Mutating a nanobody against a Bacillota anti-sigma factor antagonist

Target, the anti-sigma factor antagonist from Bacillota: MENKIEIIDEKEVVISPVGNIDFSNSQVLKKELLRFLEKGYQKFIIDFSEVESIDSSGLGKILLFHKRIKEKKGKLIIKNVKSNYIKNMFELIHLNKVIEIETELN

Starting nanobody (numbered sequentially, not by an antibody scheme): QVQLVESGGGSVQAGGSLRLSCAASGQISSVIFVGWFRQAPGKEREGVAALLIAVDLTYYADSVKGRFTVSLDNAKNTVYLQMNSLKPEDTALYYCAASSRRSIPTLRPSEYDYWGQGTQVTVSA

The two are predicted to dock like this:
């Protein structure tokens, strides 16, 4: 299973995981995110529209990447969360207080 | 457009190595992904390896992971496929392909716009 990668311009990338974000999938996602950051990208969107679940390994890697991008004055946005399981978990842990979560469900 | 010419194919015994080359010319600055694909007789073309040029990220099919390595020489506009520990199952016509699309699954042939003519790899038992 491959993450869909959309290069918007030389500073902005959208990465769209599919299915479950588990240990192995999140390793790929982490590698992709860090490589773009290393190359000077500043705006990162993780599109959750096809994500069904996320475990602690996946969440931890996203939080570590958020810390890394914040140190470089960049921005990470999570968008299109469709899974009620994920919505409820993100609400419970107050993830929106840490990472911008874009809710364009209208 | 973009022209791709493969070379380096041939016959080798199982366990051997070959290095394929893909020389690119034309409007290559627009190329975002380069991939290696293969097609054995009677089978569908399948993805082998891919490279996201802007950030030098590599992707491999599970069947070749650990044995094959894709790399890029920017000075020569050439992508290589180093194939080690070759098996008879690796026998196929190998194609280099390029995509200018910004959003693709990296190992899906339908997402690649430019194709070389192919180079034959034959691995004998």
């Amino acid at each position: 299973m491959e993450n869909k990668i959309e290069i918007i311009d030389e500073k902005e990338v959208v990465i769209s995981p599919v299915g479950n974000i588990d240990f192995s999938n999140s390793q790929v996602l982490k590698k992709e995110l860090l490589r773009f950051l290393e190359k000077g990208y500043q705006k990162f969107i993780i599109d959750f529209s096809e994500v069904e679940s996320i475990d602690s390994s996946g969440l931890g890697k996203i939080l570590l990447f958020h810390k890394r991008i914040k140190e470089k004055k960049g921005k990470l946005i999570i968008k299109n969360v469709k899974s009620n399981y994920i919505k409820n978990m993100f609400e419970l842990i107050h993830l929106n207080k840490v990472i911008e979560i874009e809710t364009e469900l209208n | 457009q973009v022209q791709l010419v493969e070379s380096g194919g041939g016959s080798v015994q199982a366990g051997g190595s070959l290095r394929l080359s893909c020389a690119a010319s034309g409007q290559i600055s627009s190329v975002i992904f380069v991939g290696w694909f293969r097609q054995a007789p009677g089978k569908e073309r399948e993805g082998v390896a891919a490279l996201l040029i802007a950030v030098d990220l590599t992707y491999y099919a599970d069947s070749v992971k650990g044995r094959f390595t894709v790399s890029l020489d920017n000075a020569k506009n050439t992508v290589y496929l180093q194939m080690n520990s070759l098996k008879p199952e690796d026998t196929a016509l190998y194609y280099c392909a390029a995509s200018s699309r910004r959003s693709i699954p990296t190992l899906r042939p339908s997402e690649y716009d430019y194709w070389g003519q192919g180079t034959q790899v034959t691995v004998s038992a």

All structures and binding effects here are model predictions, and experiments might show something different.

1. The first candidate combined T58N and Y59H in CDR2. Thr58 had only grazed target Lys31, while Tyr59 had hydrogen-bonded to Glu32 on the same target helix. For predicted binding, the pair was harmful, and the starting design remained the baseline. The candidate could not be placed reliably on the target, so no contacts showed which mutation was responsible.

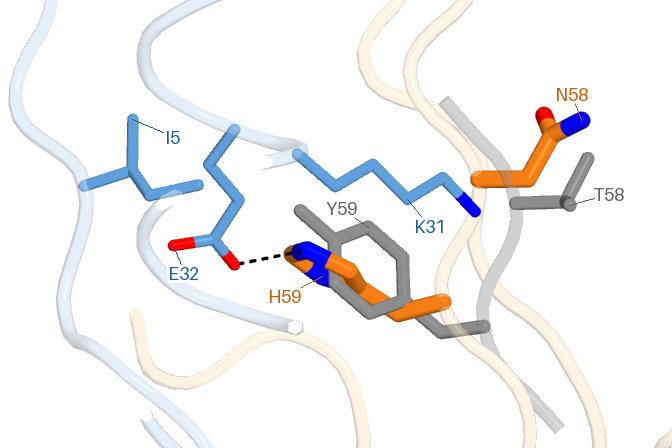
T58N and Y59H near target Ile5, Lys31 and Glu32, with old side chains gray, new ones orange and target residues blue. In every panel, a dashed line is a polar contact in that particular model; the text follows the consensus of the predictions, so the two can differ.

2. V55T in CDR2 came with P105R in CDR3. Val55 had made a backbone hydrogen bond to target Arg35 and rested against Arg35, Phe36, Lys39 and Tyr41; Pro105 had touched target Glu2. When both mutations entered the baseline, predicted binding improved, and they were kept. Thr55 retained the backbone bond, while Arg105 hydrogen-bonded to the target's Glu2 backbone, lay along Glu2 and Lys4, and formed a salt bridge with Glu50. Binder Ile104 also gained a backbone pairing with target Ile5. Arginine's reach may have helped, though neither mutation was tested alone.

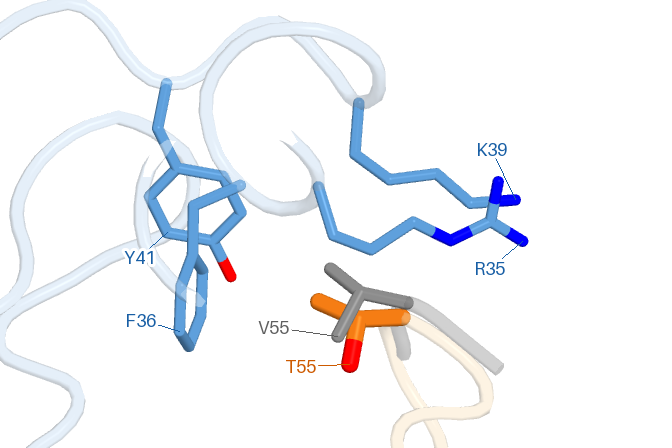
V55T beside target Arg35, Phe36, Lys39 and Tyr41.

3. R102K exchanged one basic CDR3 residue for another. Arg102 had paired backbone to backbone with target Ile7 and hydrogen-bonded to the Ile8 backbone. The variant showed essentially unchanged predicted binding and was not kept. Lys102 preserved the Ile7 pairing without the Ile8 bond, suggesting that the latter contributed little.

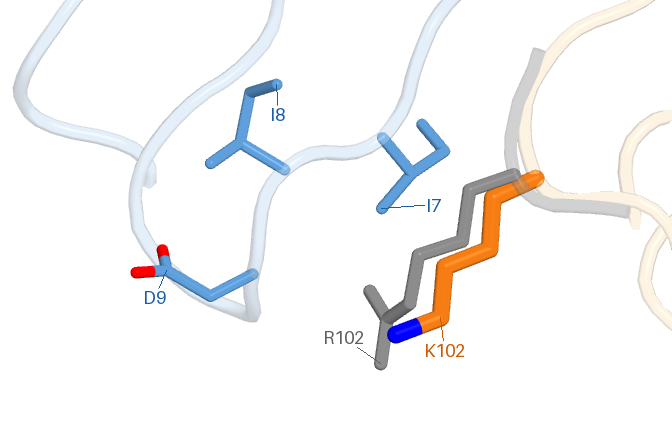
R102K beside target Ile7, Ile8 and Asp9.

4. L57R put a charge in CDR2 where Leu57 had lain against Glu32, Arg35 and Phe36 of the target helix. The computed verdict was a large loss, and leucine stayed. No dependable complex emerged. Arginine probably suited this partly nonpolar patch poorly, and target Arg35 may have repelled it.

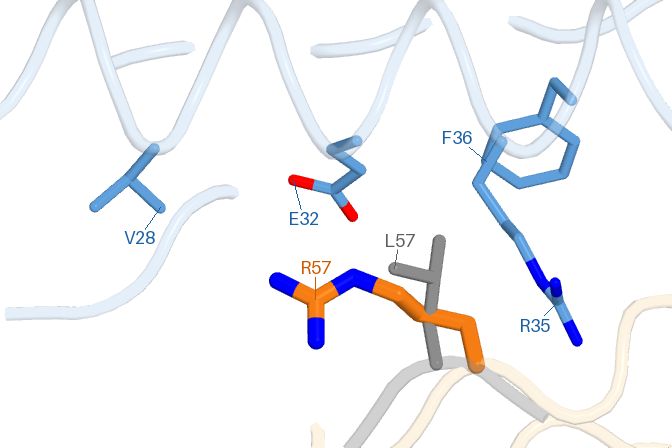
L57R among target Val28, Glu32, Arg35 and Phe36.

5. Y59F removed the hydroxyl from binder Tyr59, which had both touched and hydrogen-bonded to target Glu32. In the model, the variant looked like neither a better nor a worse binder than the baseline, which stood. Phe59 lost the bond but contacted target Ile5 and Glu32, and nearby CDR2 contacts shifted. The hydroxyl appeared dispensable, or the new contacts made up for it.

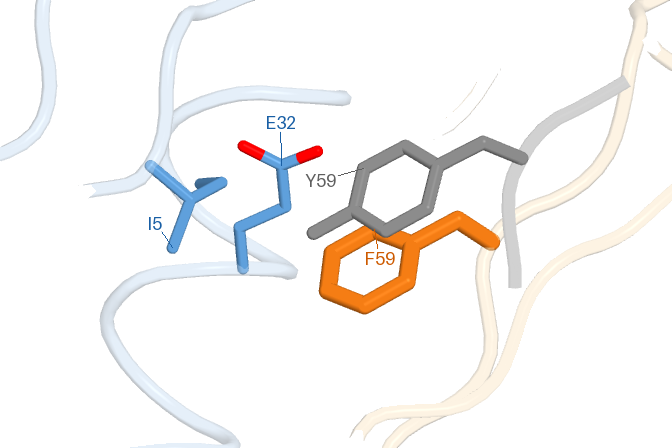
Y59F beside target Ile5 and Glu32.

6. L52R replaced a CDR2 leucine that had leaned on target Phe36. The change seemed to hurt predicted binding badly and was dropped. The model found no convincing arrangement of the two proteins. A likely reason was the cost of removing water from a long, charged side chain at a hydrophobic contact.

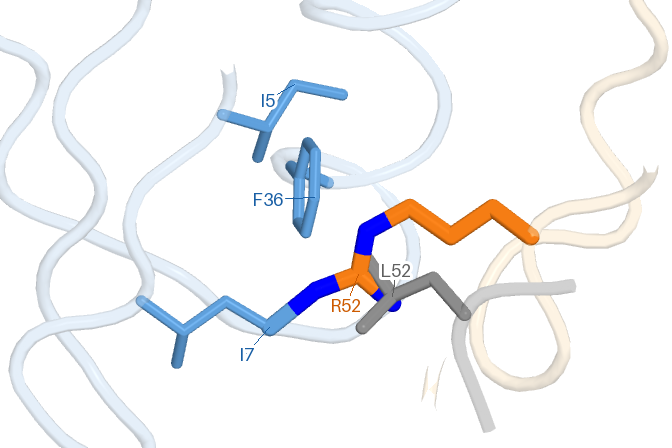
L52R near target Ile5, Ile7 and Phe36.

7. This candidate joined L57P in CDR2 with T106V in CDR3. Leu57 had covered target Glu32, Arg35 and Phe36, whereas Thr106 had only brushed target Asn3 and Ile5. For predicted binding, the combination was very harmful, and neither mutation was kept. Its binding geometry was unresolved. Proline may have removed leucine's packing and strained the backbone, although a contribution from Val106 could not be excluded.

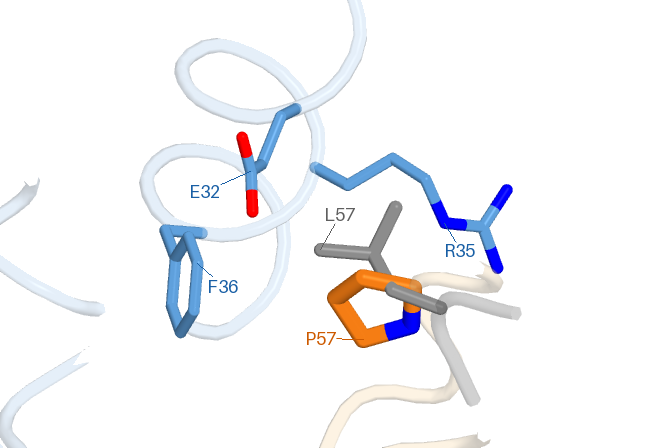
L57P beside target Glu32, Arg35 and Phe36.

8. R105Y and T106Q altered adjacent CDR3 residues. Arg105 had engaged target Glu2, Lys4 and, through a salt bridge, Glu50; Thr106 had made only glancing contacts. When the pair was introduced, predicted binding held steady, so the baseline stayed. Tyr105 lay along target Glu2, Asn3 and Lys4, while Gln106 hydrogen-bonded to target Glu2 and Asn3 and touched Ile5. These contacts may have offset the missing salt bridge.

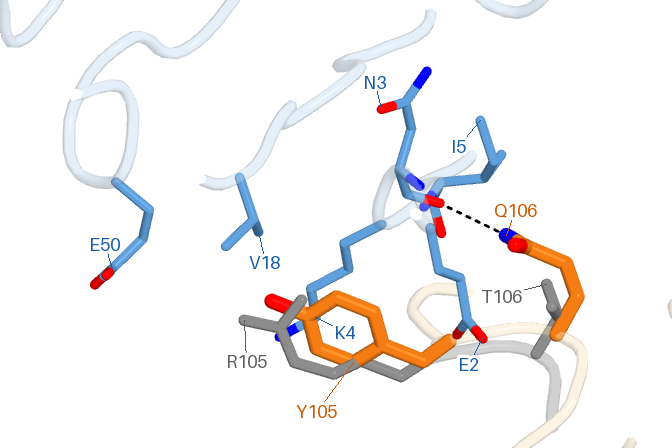
R105Y and T106Q near target Glu2, Asn3, Lys4, Ile5 and Glu50.

9. S103D introduced an acid into CDR3, where Ser103 had sat against Glu6 on the target strand. The variant showed far poorer predicted binding and was discarded. There was no trustworthy structure to inspect, but repulsion between the new aspartate and target Glu6 was a plausible cause.

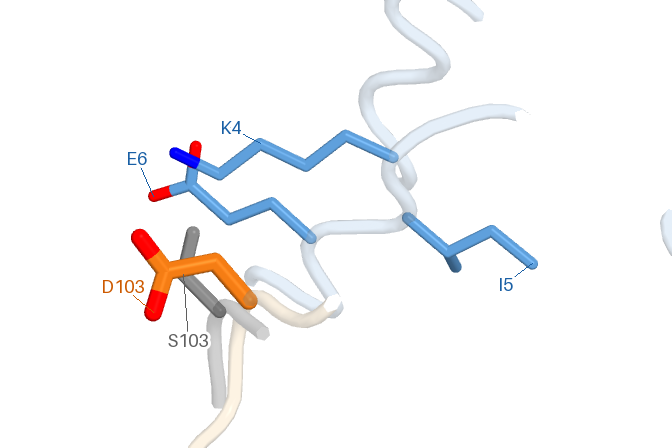
S103D beside target Lys4, Ile5 and Glu6.

10. A54I enlarged a CDR2 alanine that had scarcely reached target Lys39 and Tyr41. The computed verdict was a gain, and the mutation joined the baseline. Ile54 settled against target Ile7 and Tyr41, and binder Arg105 added a hydrogen bond to the backbone of target Ser16. The larger hydrophobic side chain probably filled space that alanine had left open.

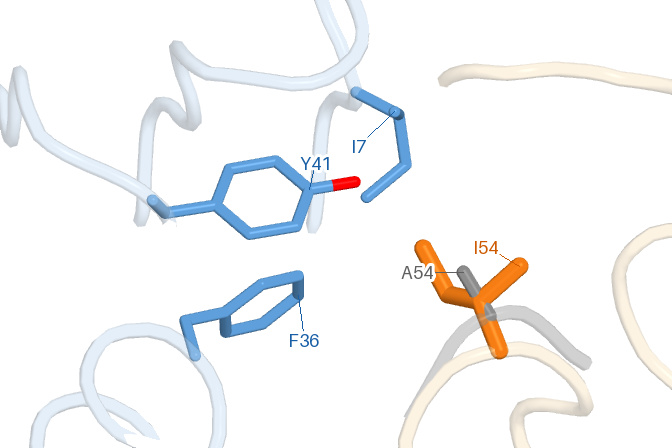
A54I among target Ile7, Phe36 and Tyr41.

11. L57K and S103E placed a charge in each of CDR2 and CDR3. Leu57 had contacted target Lys31, Glu32, Arg35 and Phe36, and Ser103 had contacted target Glu6. In the model, the variant looked like a much worse binder than the baseline and was set aside. It had no credible docked position. Either mutation could have brought like charges together: Lys57 near target Lys31 and Arg35, or Glu103 near target Glu6.

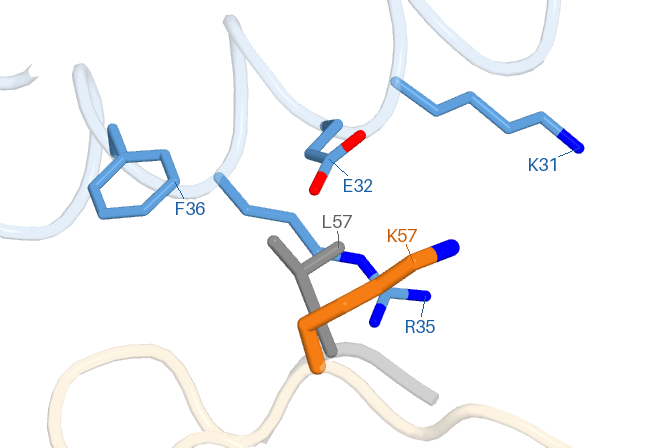
L57K beside target Lys31, Glu32, Arg35 and Phe36.

12. L57T was paired with R108H in CDR3. Leu57 had spanned the target helix from Lys31 to Phe36, while Arg108 had only skimmed target Glu2. The changes seemed to hurt predicted binding and were not retained. Thr57 reached only target Glu32, His108 remained peripheral, and binder Arg105 lost its hydrogen bonds to the target backbone. Reduced coverage of the helix may have outweighed new hydrogen bonds elsewhere, though the mutations were not separated.

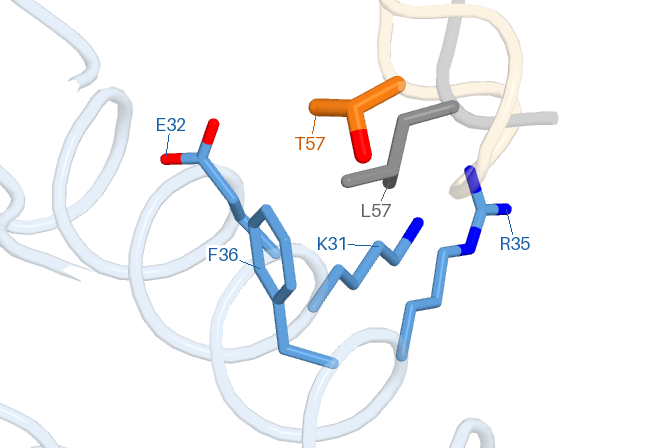
L57T beside target Lys31, Glu32, Arg35 and Phe36.

13. R102V put a short, branched residue in place of binder Arg102, which had hydrogen-bonded to the backbone of target Ile7 and Ile8. For predicted binding, the mutation was severely harmful, and arginine stayed. No reliable contacts could be read. Since lysine had been tolerated, the position seemed to need length, flexibility or positive charge.

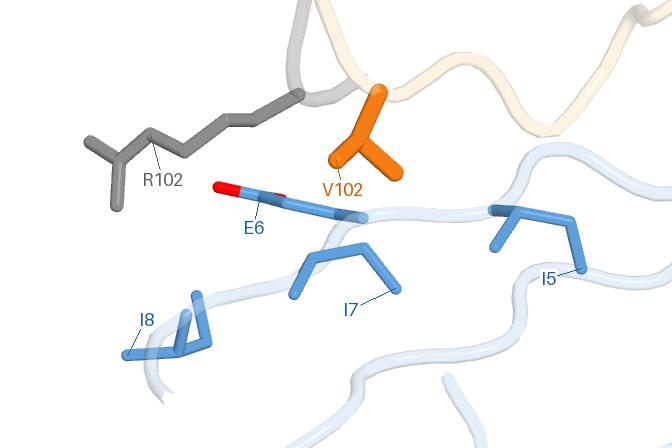
R102V, laid onto the earlier design's pose, beside target Ile5, Glu6, Ile7 and Ile8.

14. L107I moved the branch point of a CDR3 side chain. Leu107 had touched target Glu2 and hydrogen-bonded to it through its own backbone. With the mutation in place, predicted binding held level, and the baseline was unchanged. Ile107 still touched target Glu2 but lacked the bond, which suggested that this bond was not essential.

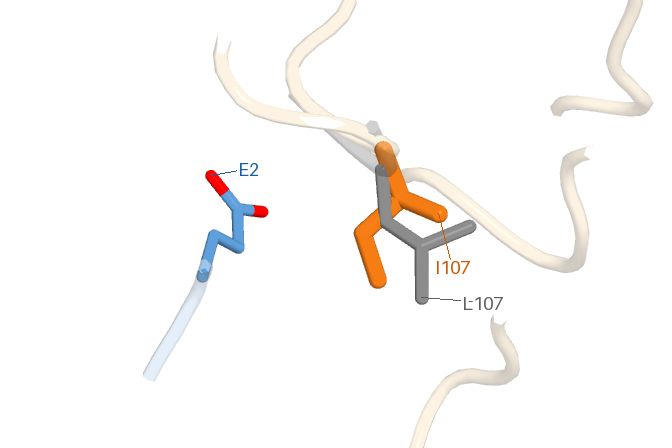
L107I next to target Glu2.

15. R105G removed the binder side chain that had lain along target Glu2 and Lys4, bonded to the Glu2 and Ser16 backbones, and paired with Glu50. The variant showed poorer predicted binding and was rejected. Gly105 made only faint contact with target Glu2 and Asn3, and binder Ile54 lost contact with target Ile7. Taken with the tolerated tyrosine-containing candidate, this suggested that a sizeable side chain mattered here, perhaps more than its charge.

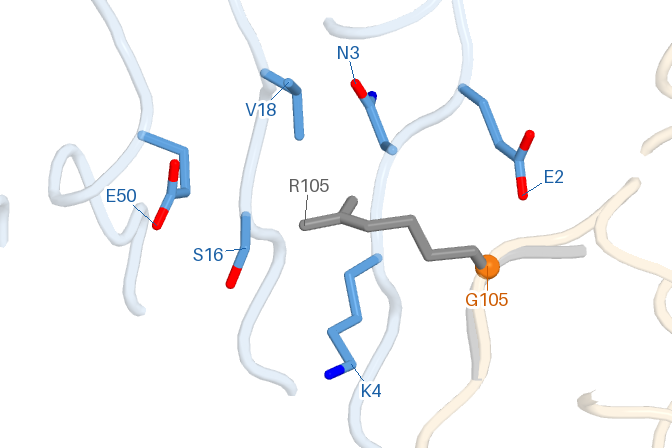
R105G near target Glu2, Asn3, Lys4, Ser16 and Glu50.

16. Y59K placed a flexible, positive side chain where binder Tyr59 had touched and hydrogen-bonded to target Glu32. The computed verdict was neutral, and tyrosine stayed. Lys59 formed salt bridges with target Glu2 and Glu32 and bonded to the Asn3 backbone, but binder Phe33 and Ile54 lost their contacts with target Ile5 and Ile7, respectively. The polar gains may simply have balanced the hydrophobic losses.

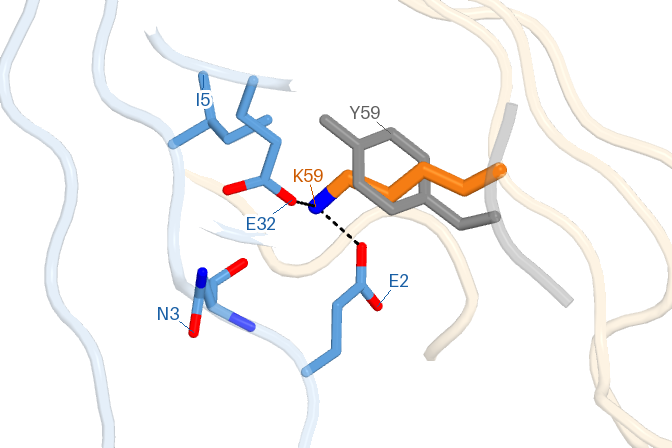
Y59K among target Glu2, Asn3, Ile5 and Glu32.

17. L57M came with R108W. Binder Leu57 had rested on target Lys31, Glu32, Arg35 and Phe36, and binder Arg108 had been at the fringe of target Glu2. In the model, the variant looked no better and no worse than the baseline, and it was not adopted. Met57 kept contact with target Lys31 and Glu32, while Trp108 hydrogen-bonded to target Glu2. Methionine's nonpolar length may have stood in for leucine, or tryptophan may have masked a small loss.

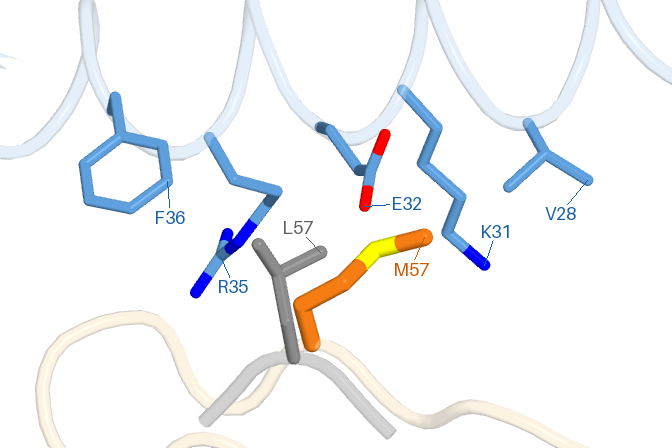
L57M among target Val28, Lys31, Glu32, Arg35 and Phe36.

18. I104F introduced an aromatic ring into CDR3, where Ile104 had paired backbone to backbone with target Ile5. The change seemed to help predicted binding greatly, and this candidate became the baseline. Phe104 kept the pairing and also pressed against target Ile5 and Ile7. Binder Asp56 gained a salt bridge with target Lys39, and binder Thr106 a hydrogen bond to target Glu2. The ring probably covered the strand's hydrophobic face better than binder Phe33 and Ile54, which gave up their contacts there.

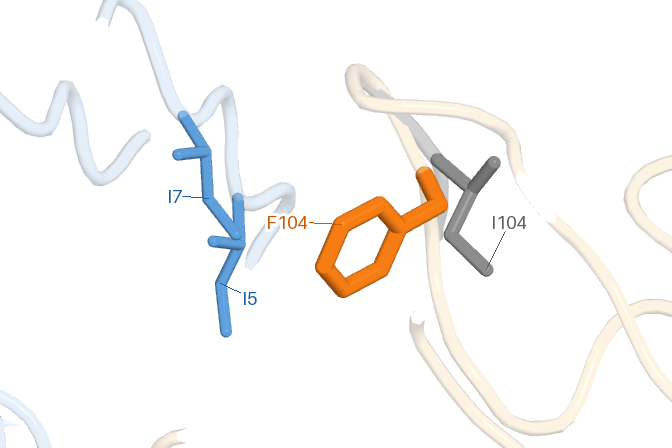
I104F beside target Ile5 and Ile7.

19. L57V and S103G trimmed side chains in CDR2 and CDR3. Leu57 had contacted target Lys31, Glu32 and Arg35, and Ser103 had touched target Glu6. When both entered the baseline, predicted binding declined sharply, and neither was kept. Val57 no longer reached target Glu32, and Gly103 hardly met the strand. Binder Phe104 also lost target Ile7, and binder Thr106 lost its bonds to target Glu2. Thinner helix contact and a looser CDR3 could both have contributed.

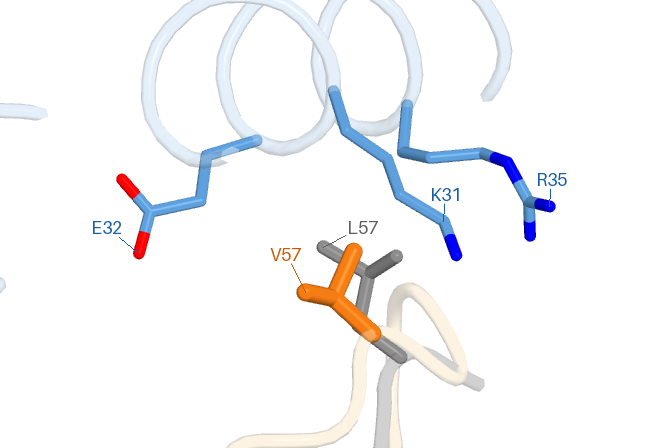
L57V beside target Lys31, Glu32 and Arg35.

The best design overall was candidate 18, which carried A54I, V55T, I104F and P105R. It was predicted to bind far better than the starting nanobody, and its interface was modelled with confidence.

Final sequence: QVQLVESGGGSVQAGGSLRLSCAASGQISSVIFVGWFRQAPGKEREGVAALLIITDLTYYADSVKGRFTVSLDNAKNTVYLQMNSLKPEDTALYYCAASSRRSFRTLRPSEYDYWGQGTQVTVSA

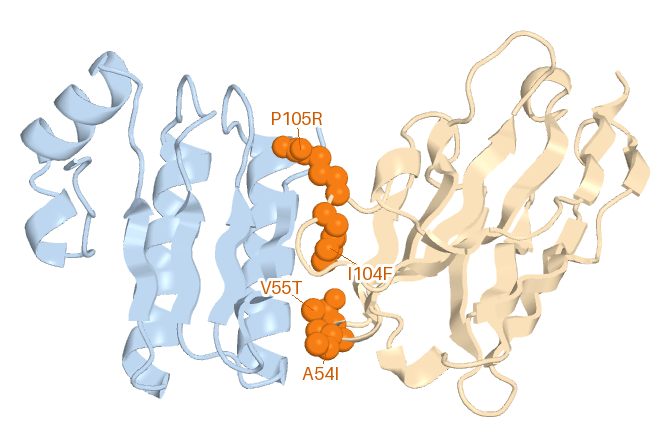
The whole final complex, with the target pale blue, the binder pale orange and side chains that differ from the start as orange spheres.

The predictions favored a binder that held the target's strand with CDR3 and its helix with CDR2. In CDR3, Arg102 and Phe104 paired with the backbone of target Ile7 and Ile5, while binder residues 105 to 107 hydrogen-bonded to target Glu2. The preferred side chains were a long, basic one at 102, serine at 103, an aromatic ring at 104 and a large residue at 105.

In CDR2, the predictions favored hydrophobic side chains: Leu52 against target Phe36, Ile54 against target Tyr41, and leucine or possibly methionine at 57 along the helix. Binder Thr55 and Asp56 added polar contacts with target Arg35 and Lys39, and position 59 accepted tyrosine, phenylalanine or lysine.

The predictions argued against arginine at binder positions 52 and 57, valine at 102, an acid at 103 and glycine at 105. Lysine, proline and shorter side chains at 57 also appeared unfavorable, though they were only tried alongside other mutations. Extra salt bridges did not guarantee better predicted binding, and the gains traceable to single mutations came with added hydrophobic packing around target Ile5, Ile7 and Tyr41.